# Antibody Fv swaps against ribonuclease VapC

The target is ribonuclease VapC from unclassified Candidatus Omnitrophota.

Target sequence: MTFLDTNVILRYFVWDDPVKGERARRLFARIHAGRERVMTSVLVVAEVVWVAESQYGYPKVKLIELLQRFLNTPNLEIDRKDLLLAAVNLFELQPIDFIDAYHAVLMQTLGIQQIYSYDTDFDHVAGLRRIEP

Starting VH and VL, each numbered sequentially: VH: EVQLQESGPSLVKPSQTLSLTCSVTGDSTNGEASSWIRKFPGNKLEYMGYILPDGDTYYHPSLKSRISITRDTSKNQHYLQLSSVTTEDTATYYCANGILEYWGEGTLVTVSA VL: DIVLTQSPATLSVTPGDSVSLSCRASQSVSSRLHWYQQKSHESPRLLIKYASYLDSGIPSRFSGSGSGTDFTLSINSVETEDFGMYFCQQSLSEPYTFGGGTKLEIK

Co-folded model of the target and the binder:
Amino acid sequence: MTFLDTNVILRYFVWDDPVKGERARRLFARIHAGRERVMTSVLVVAEVVWVAESQYGYPKVKLIELLQRFLNTPNLEIDRKDLLLAAVNLFELQPIDFIDAYHAVLMQTLGIQQIYSYDTDFDHVAGLRRIEP
Amino acid sequence: EVQLQESGPSLVKPSQTLSLTCSVTGDSTNGEASSWIRKFPGNKLEYMGYILPDGDTYYHPSLKSRISITRDTSKNQHYLQLSSVTTEDTATYYCANGILEYWGEGTLVTVSA
Amino acid sequence: DIVLTQSPATLSVTPGDSVSLSCRASQSVSSRLHWYQQKSHESPRLLIKYASYLDSGIPSRFSGSGSGTDFTLSINSVETEDFGMYFCQQSLSEPYTFGGGTKLEIK
């Protein structure tokens, strides 16, 4: 079992370094074939999304495409991948960033309906009530 | 540091195709979205479109029948072609990368008979 | 298309004054709202990204606030170099759009 870090994922999806990108592509091919078992965290996924947007200028439609391909990679273990996949759907449908979408899905799963937040993005989530401290 | 520079004609006749080149020097912008923006007389800015490293493009709906954005990573360049121009296409044209944190100097293109 | 409406269109101030510039979106853009400065005969310069984050090298007298539909660029103690045009821009959804601008000019 090997941990998959942000910079390897970024080389593959952003392709800013063709040499490292090709090495990452071969790794993902081995993962897909079941010859490598890897895991990563929600924090790495959130970082990949933020960096692709804020440093590389990737639009939301492209971020969703990358997320769907990454999260559907076989033999890739992420705690609560089901929540991440649901968060991609919310991210697509609402004017909310990806990490807020993840937390909205997490709250729904846990039966939590109220959030302390100054971020009005949560006002767009059905069944969720934003309150300020 | 990144520097962007537009090049191409400053005068184009109606119905012709406007072709501009954006050249990037300095730090690498590989992996970044590559964009074209124009500023009309009267200070109106219009985002024209982008191209991503994998070749995916987006074009402003009002332009999509006339616009083409392409890139050549080996030359650190991206290109704008705008066909069938009219006097309404007279503007200063800028290239930009990423989230538009780096802009070219701009090039005024006048469309005139 | 998401329309960004900037107000006022023109703001006349004396150096040393503090000012606020408004940008209102026709629908939520979340925090995907960026501010640019453009001086005469220059390219736009990114000041504030993602509503409130200063771009590298931007003086701390600039700040941004807001989320959703209502955004503010603030300049604390305007300096003579700050006069020019200010634009907001949204990157939530294509087509990306710019506001009509606010001209900051000397009184």
């Amino acid at each position: 079992m090997t941990f998959l870090d942000t910079n390897v994922i970024l080389r593959y999806f952003v392709w800013d370094d063709p040499v490292k990108g090709e090495r990452a592509r071969r790794l993902f091919a081995r993962i897909h074939a079941g010859r490598e078992r890897v895991m990563t965290s929600v924090l790495v996924v959130a970082e990949v999304v933020w960096v692709a947007e804020s440093q590389y200028g990737y639009p939301k439609v492209k971020l969703i495409e990358l997320l769907q391909r990454f999260l559907n990679t076989p033999n890739l273990e992420i705690d609560r991948k089901d929540l991440l996949l649901a968060a991609v759907n919310l991210f697509e449908l609402q004017p909310i960033d990806f990490i807020d979408a993840y937390h909205a899905v997490l709250m729904q799963t846990l039966g939590i309906q109220q959030i302390y937040s100054y971020d009005t993005d949560f006002d767009h989530v059905a069944g969720l009530r934003r309150i300020e401290p | 540091e990144v520097q962007l520079q537009e090049s191409g004609p400053s005068l184009v006749k109606p119905s012709q195709t406007l072709s501009l080149t954006c050249s990037v020097t300095g730090d690498s912008t590989n992996g970044e979205a590559s964009s074209w923006i124009r500023k009309f007389p009267g200070n109106k800015l219009e985002y024209m479109g982008y191209i991503l490293p994998d070749g995916d493009t987006y074009y402003h709906p009002s332009l999509k029948s006339r616009i083409s954005i392409t890139r050549d990573t080996s030359k650190n360049q991206h290109y704008l072609q705008l066909s069938s121009v009219t006097t309404e296409d007279t503007a200063t044209y800028y290239c930009a990368n990423g989230i538009l944190e780096y802009w070219g100097e701009g090039t005024l293109v006048t469309v005139s008979a | 298309d998401i329309v960004l409406t900037q107000s006022p269109a023109t703001l006349s101030v004396t150096p040393g004054d503090s000012v606020s510039l408004s940008c209102r979106a026709s629908q939520s853009v979340s925090s995907r709202l960026h501010w640019y400065q453009q001086k005469s005969h220059e390219s736009p310069r990114l000041l504030i990204k993602y509503a409130s984050y200063l771009d590298s090298g931007i003086p701390s007298r600039f700040s941004g606030s807001g989320s959703g539909t209502d955004f503010t660029l603030s300049i604390n103690s305007v300096e003579t170099e700050d006069f020019g045009m200010y634009f907001c821009q949204q990157s939530l959804s294509e087509p990306y759009t710019f506001g009509g601008g606010t001209k900051l000019e000397i009184k």

All structures and binding changes here are computed predictions, not laboratory measurements.

## Trial 1: VH I99V and VL S28R

VH I99, in CDR-H3, packs against target S54, and VL S28, in CDR-L1, against target P95. The variant's predicted affinity is lower than that of the starting design, which remains the running best.

VH V99 keeps its contact, while VL R28 leaves target P95 for D121 and H124, hydrogen-bonding to the latter. VL Y50 also stops packing on target E53. The new contacts may not repay the lost packing, though either swap could be responsible.

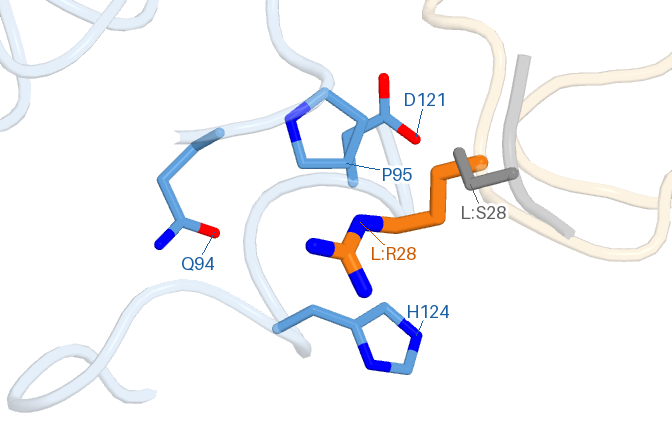
VL S28R near target Q94, P95, D121 and H124, with the old side chain gray, the new one orange and target residues blue. The close-ups each come from a single predicted structure, whose polar contacts are dashed; only those that persist from model to model count as bonds in the text.

## Trial 2: VH G98K and VL Y96M

VH G98 grazes target Y56 and G57, and VL Y96, in CDR-L3, grazes target P59. This binder is predicted to be far looser than the running best.

No reliable pose emerges, so new contacts cannot be read. A lysine may not fit where glycine sits close to the target, but losing the tyrosine ring could also matter.

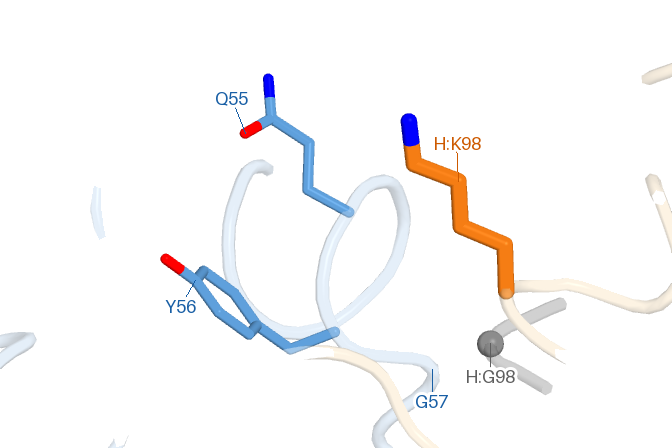
VH G98K near target Q55, Y56 and G57.

## Trial 3: VL S28E and VL L92H

VL S28 and VL L92 both rest against target P95, a loop residue. The prediction for this pair is a probable impairment.

VL H92 stays on the proline, but VL E28 moves to target H124. As in trial 1, a longer side chain at VL 28 gives up the proline contact, hinting that a small one fits better.

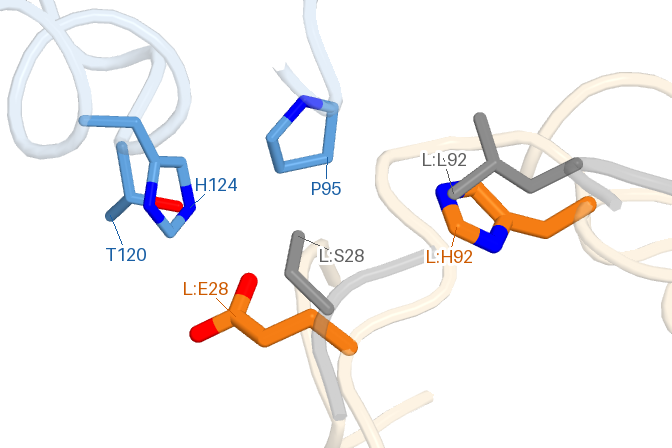
VL S28E and L92H near target P95, T120 and H124.

## Trial 4: VL R32S

VL R32, in CDR-L1, forms a salt bridge with target E53. With serine there, the binder's predicted hold is far weaker.

The complex has no dependable pose. Because this swap comes alone, the loss belongs to this position. Serine has neither arginine's reach nor its positive charge, so the salt bridge is probably an anchor.

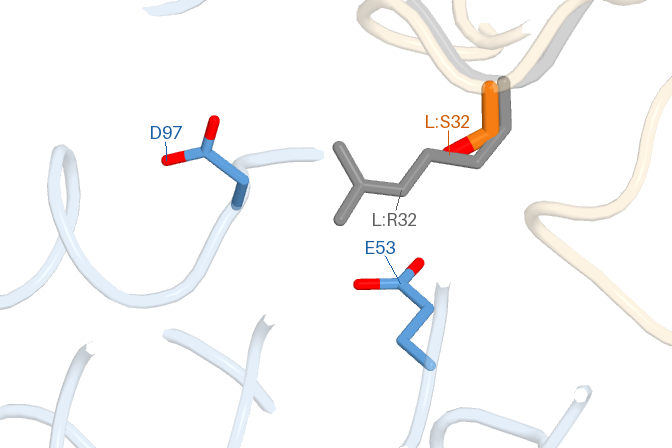
VL R32S near target E53 and D97.

## Trial 5: VH L52W and VL S30A

VH L52, in CDR-H2, lies against target P59 and K62, while VL S30 hydrogen-bonds to target D121. Together the swaps sharply reduce predicted binding.

The binder cannot be placed with confidence. Tryptophan may overcrowd the leucine's space, and alanine lacks the hydroxyl for the hydrogen bond. Either could explain the drop.

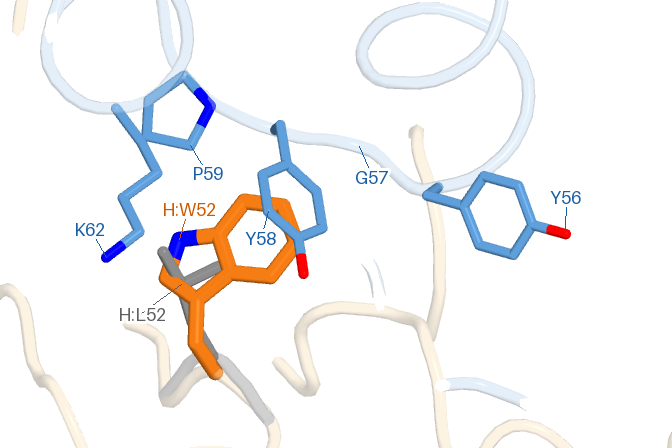
VH L52W, with the variant laid onto the earlier design's pose, near target Y56, G57, Y58, P59 and K62.

## Trial 6: VH P53L and VL S28K

VH P53 packs against target Y58, and VL S28 against target P95. A binder carrying both swaps is predicted to underperform the running best by a wide margin.

Its position on the target is uncertain. Both side chains grow, so crowding is plausible, and leucine also removes proline's constraint on the CDR-H2 backbone.

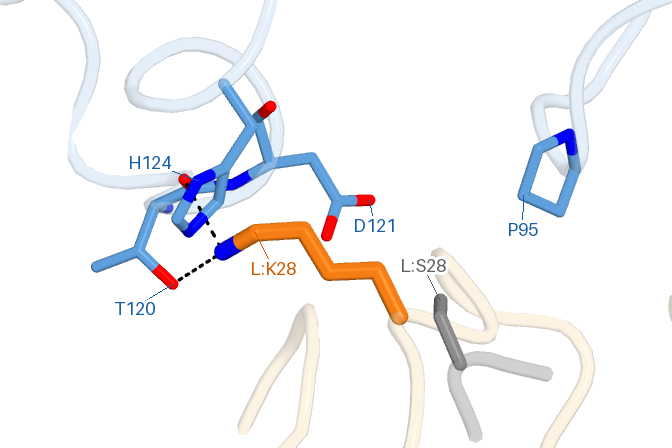
VL S28K near target P95, T120, D121 and H124.

## Trial 7: VH D54Y and VL Y50H

VH D54 forms a salt bridge with target K62. VL Y50, in CDR-L2, covers target W50, E53 and S54 and hydrogen-bonds to E53. Predicted affinity is far lower than for the running best.

No trustworthy pose is found. Tyrosine cannot replace aspartate's charge, and histidine probably covers less of the helix than tyrosine does. The two costs cannot be separated.

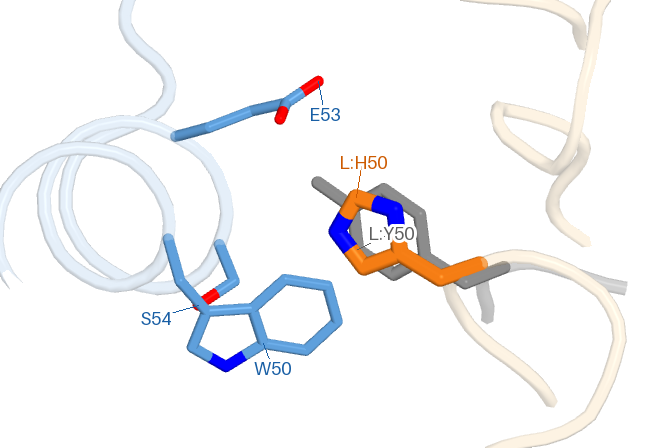
VL Y50H near target W50, E53 and S54.

## Trial 8: VH E32W and VH A33N

In CDR-H1, VH E32 packs against target Y56. VH A33 makes a backbone-to-backbone hydrogen bond with that tyrosine and touches target G57. This binder is predicted to be tighter and becomes the running best, carrying both swaps forward.

VH W32 now lies on target Y56. VH N33 keeps alanine's contacts and adds a hydrogen bond to the backbone of target G57, while the VH G31 backbone gains one to target Y58. An aromatic partner probably suits the tyrosine, and a small amide suits the exposed backbone beside it, but neither swap is tested alone.

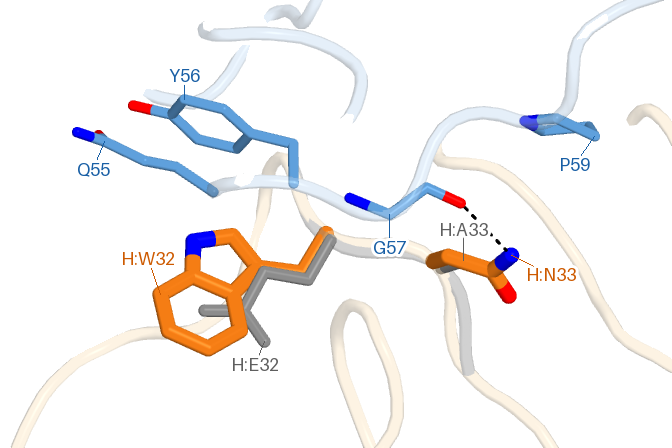
VH A33N and E32W near target Q55, Y56, G57 and P59.

## Trial 9: VL L92Q

VL L92, in CDR-L3, sits against target P95. Glutamine is a probable improvement in predicted binding, and this variant becomes the running best.

VL Q92 keeps the proline contact. Elsewhere, VL Y50 regains its hydrogen bond to target E53, though VL R32 approaches the like-charged target K60. Glutamine may offer similar packing while suiting polar surroundings better, but the contacts do not settle this.

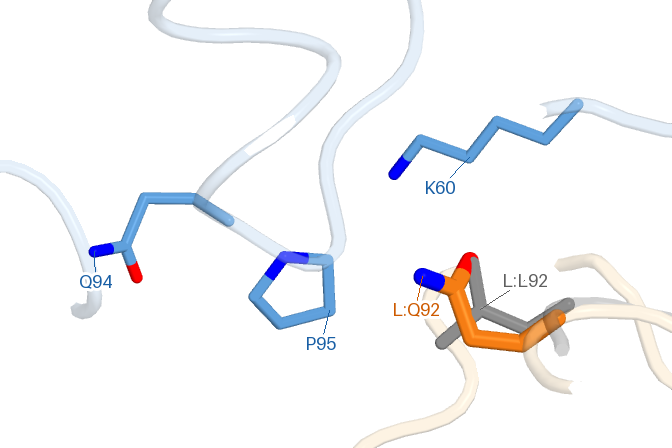
VL L92Q near target K60, Q94 and P95.

## Trial 10: VH I99P and VL S31E

VH I99 rests on target S54, while VL S31 has no consistent target contact. In this variant the modelled hold is much weaker.

VH P99 only skims target S54 through G57, and VH P53 loses its packing on target Y58. VL E31 lands near target D119, another negative charge. Poorer packing and repulsion may both contribute.

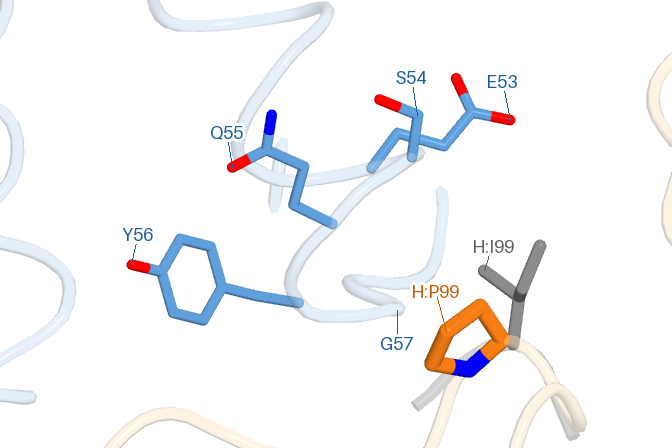
VH I99P near target E53, S54, Q55, Y56 and G57.

## Trial 11: VH P53G

VH P53 packs against the ring of target Y58. Replacing it with glycine reduces predicted binding.

VH G53 only brushes target V14, W15 and Y58. CDR-H1 suffers too: VH N30 leaves target D16, VH W32 leaves target Y56, and VH N33 trades its backbone-to-backbone bond for a different hydrogen bond. VH I99 gains packing on target Q55 and Y56. In this setting, the added flexibility seems to unsettle the neighboring loop.

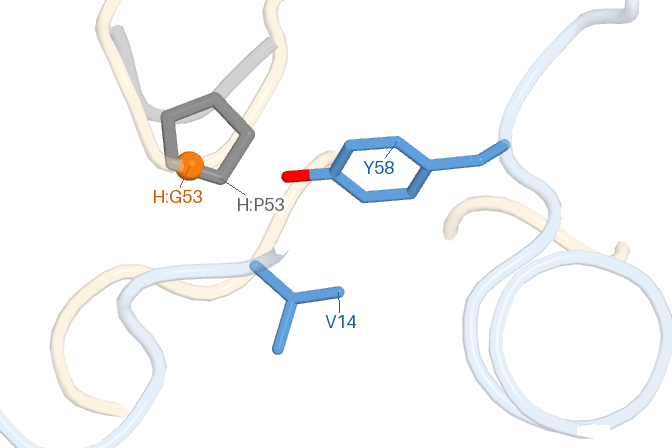
VH P53G near target V14 and Y58.

## Trial 12: VH P53G and VL P95H

VH P53 again starts against target Y58. VL P95, in CDR-L3, has no lasting contact with the target. This binder is predicted to outperform the running best and takes its place, with both swaps kept.

The VH G53 backbone now hydrogen-bonds to target Y58. VH Y58 gains packing on target P59 and V61, and VL E94 on target P59, although VL Y50 loses its hydrogen bond to target E53.

Trial 11 differs only in lacking VL P95H, so that swap makes the difference when glycine is present. Yet VL H95 makes no steady target contact. It probably acts indirectly, perhaps by reshaping CDR-L3. Whether it would help without the glycine is untested.

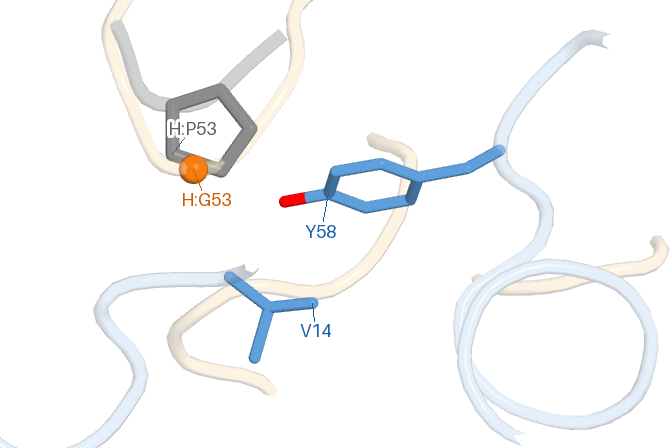
VH P53G near target V14 and Y58.

## Trial 13: VH G53P and VL Q92E

VH G53 bonds through its backbone to target Y58, and VL Q92 packs on target P95. The variant's predicted affinity is lower than the running best's.

The restored VH P53 exchanges the hydrogen bond for packing. VL E92 keeps its contact and adds a salt bridge to target K60, but VL Y96 loses its packing on target P59. A new salt bridge does not guarantee a gain, and here it may be outweighed by changes around target Y58 and P59.

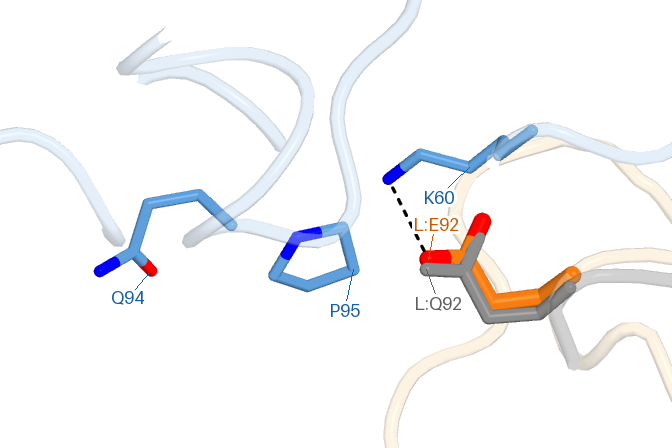
VL Q92E near target K60, Q94 and P95.

## Trial 14: VL S28A and VL Y96N

VL S28 touches target P95. In the running best, VL Y96 packs on target P59 and hydrogen-bonds to the backbone of target G57. The binder is predicted to be looser with these swaps.

VL A28 preserves its contact, but VL N96 makes none consistently. VH G31 loses its bond to target Y58, and VH W32 its packing on target Y56. Asparagine's shorter reach is the likelier cause, although the swaps are not separated.

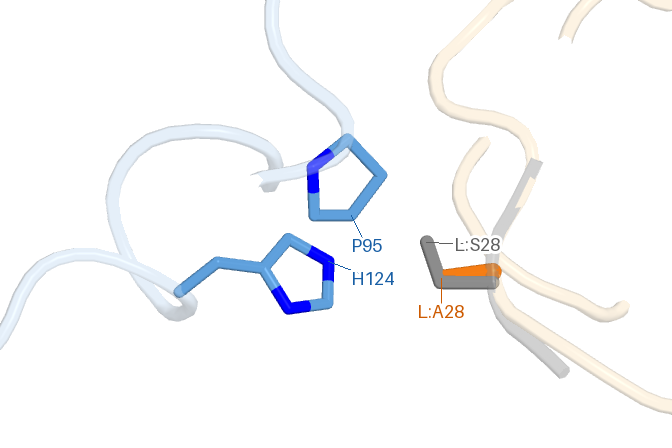
VL S28A near target P95 and H124.

## Trial 15: VH N33W

VH N33 hydrogen-bonds to the backbones of target Y56 and G57 and packs against G57. Tryptophan is predicted to bring a large impairment.

VH W33 packs on both residues and bonds to the target Y56 backbone, but asparagine's original bonds are gone. VH N30, G31 and W32 also lose their contacts with target D16, Y58 and Y56, respectively. Since alanine and asparagine both fit here, the large ring probably displaces CDR-H1.

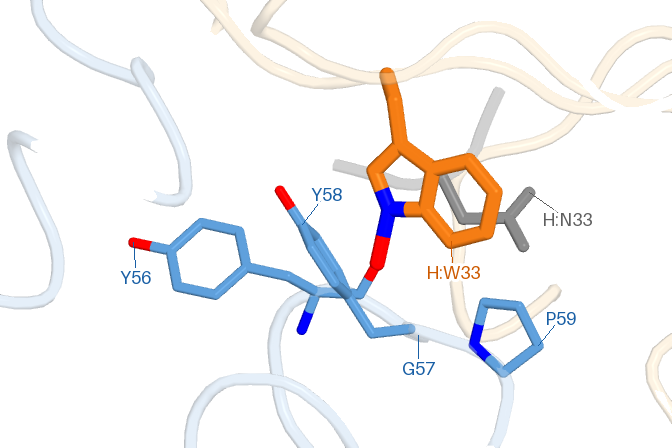
VH N33W near target Y56, G57, Y58 and P59.

## The final design

The overall best comes from trial 12 and carries VH E32W, A33N and P53G with VL L92Q and P95H. It is predicted to bind far better than the starting design, with a confidently modelled interface.

Final sequences: VH: EVQLQESGPSLVKPSQTLSLTCSVTGDSTNGWNSSWIRKFPGNKLEYMGYILGDGDTYYHPSLKSRISITRDTSKNQHYLQLSSVTTEDTATYYCANGILEYWGEGTLVTVSA VL: DIVLTQSPATLSVTPGDSVSLSCRASQSVSSRLHWYQQKSHESPRLLIKYASYLDSGIPSRFSGSGSGTDFTLSINSVETEDFGMYFCQQSQSEHYTFGGGTKLEIK

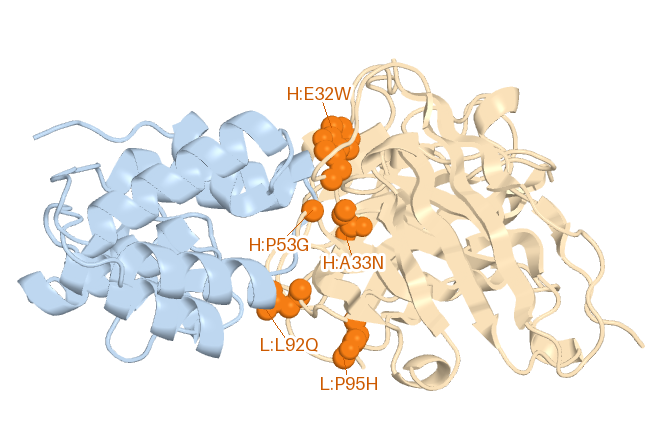
The whole final complex, with the target pale blue, the binder pale orange and side chains that differ from the start as orange spheres.

## What this target wants from a binder

The predictions favor a close fit along target Y56 to P59. An aromatic at VH 32 and a small hydrogen-bonding residue at VH 33 work as a pair, with VH L52 and VL Y96 packing on target P59. Glycine at VH 53 is favored only alongside VL H95.

They also favor complementary charge on either side of that stretch: VL R32 for target E53, and VH D54 and D56 for target K62. VL Y50 and VH I99 cover the helix around target S54. At target P95, the favored partners are a small residue at VL 28 and neutral glutamine at VL 92, with VL S30 bonding to nearby target D121.

The clearest things to avoid are losing the VL 32 arginine and putting tryptophan at VH 33. Paired swaps suggest further caution about bulk at VH 52, 53 and 98, long charged side chains at VL 28, proline at VH 99, and negative charge near target D119.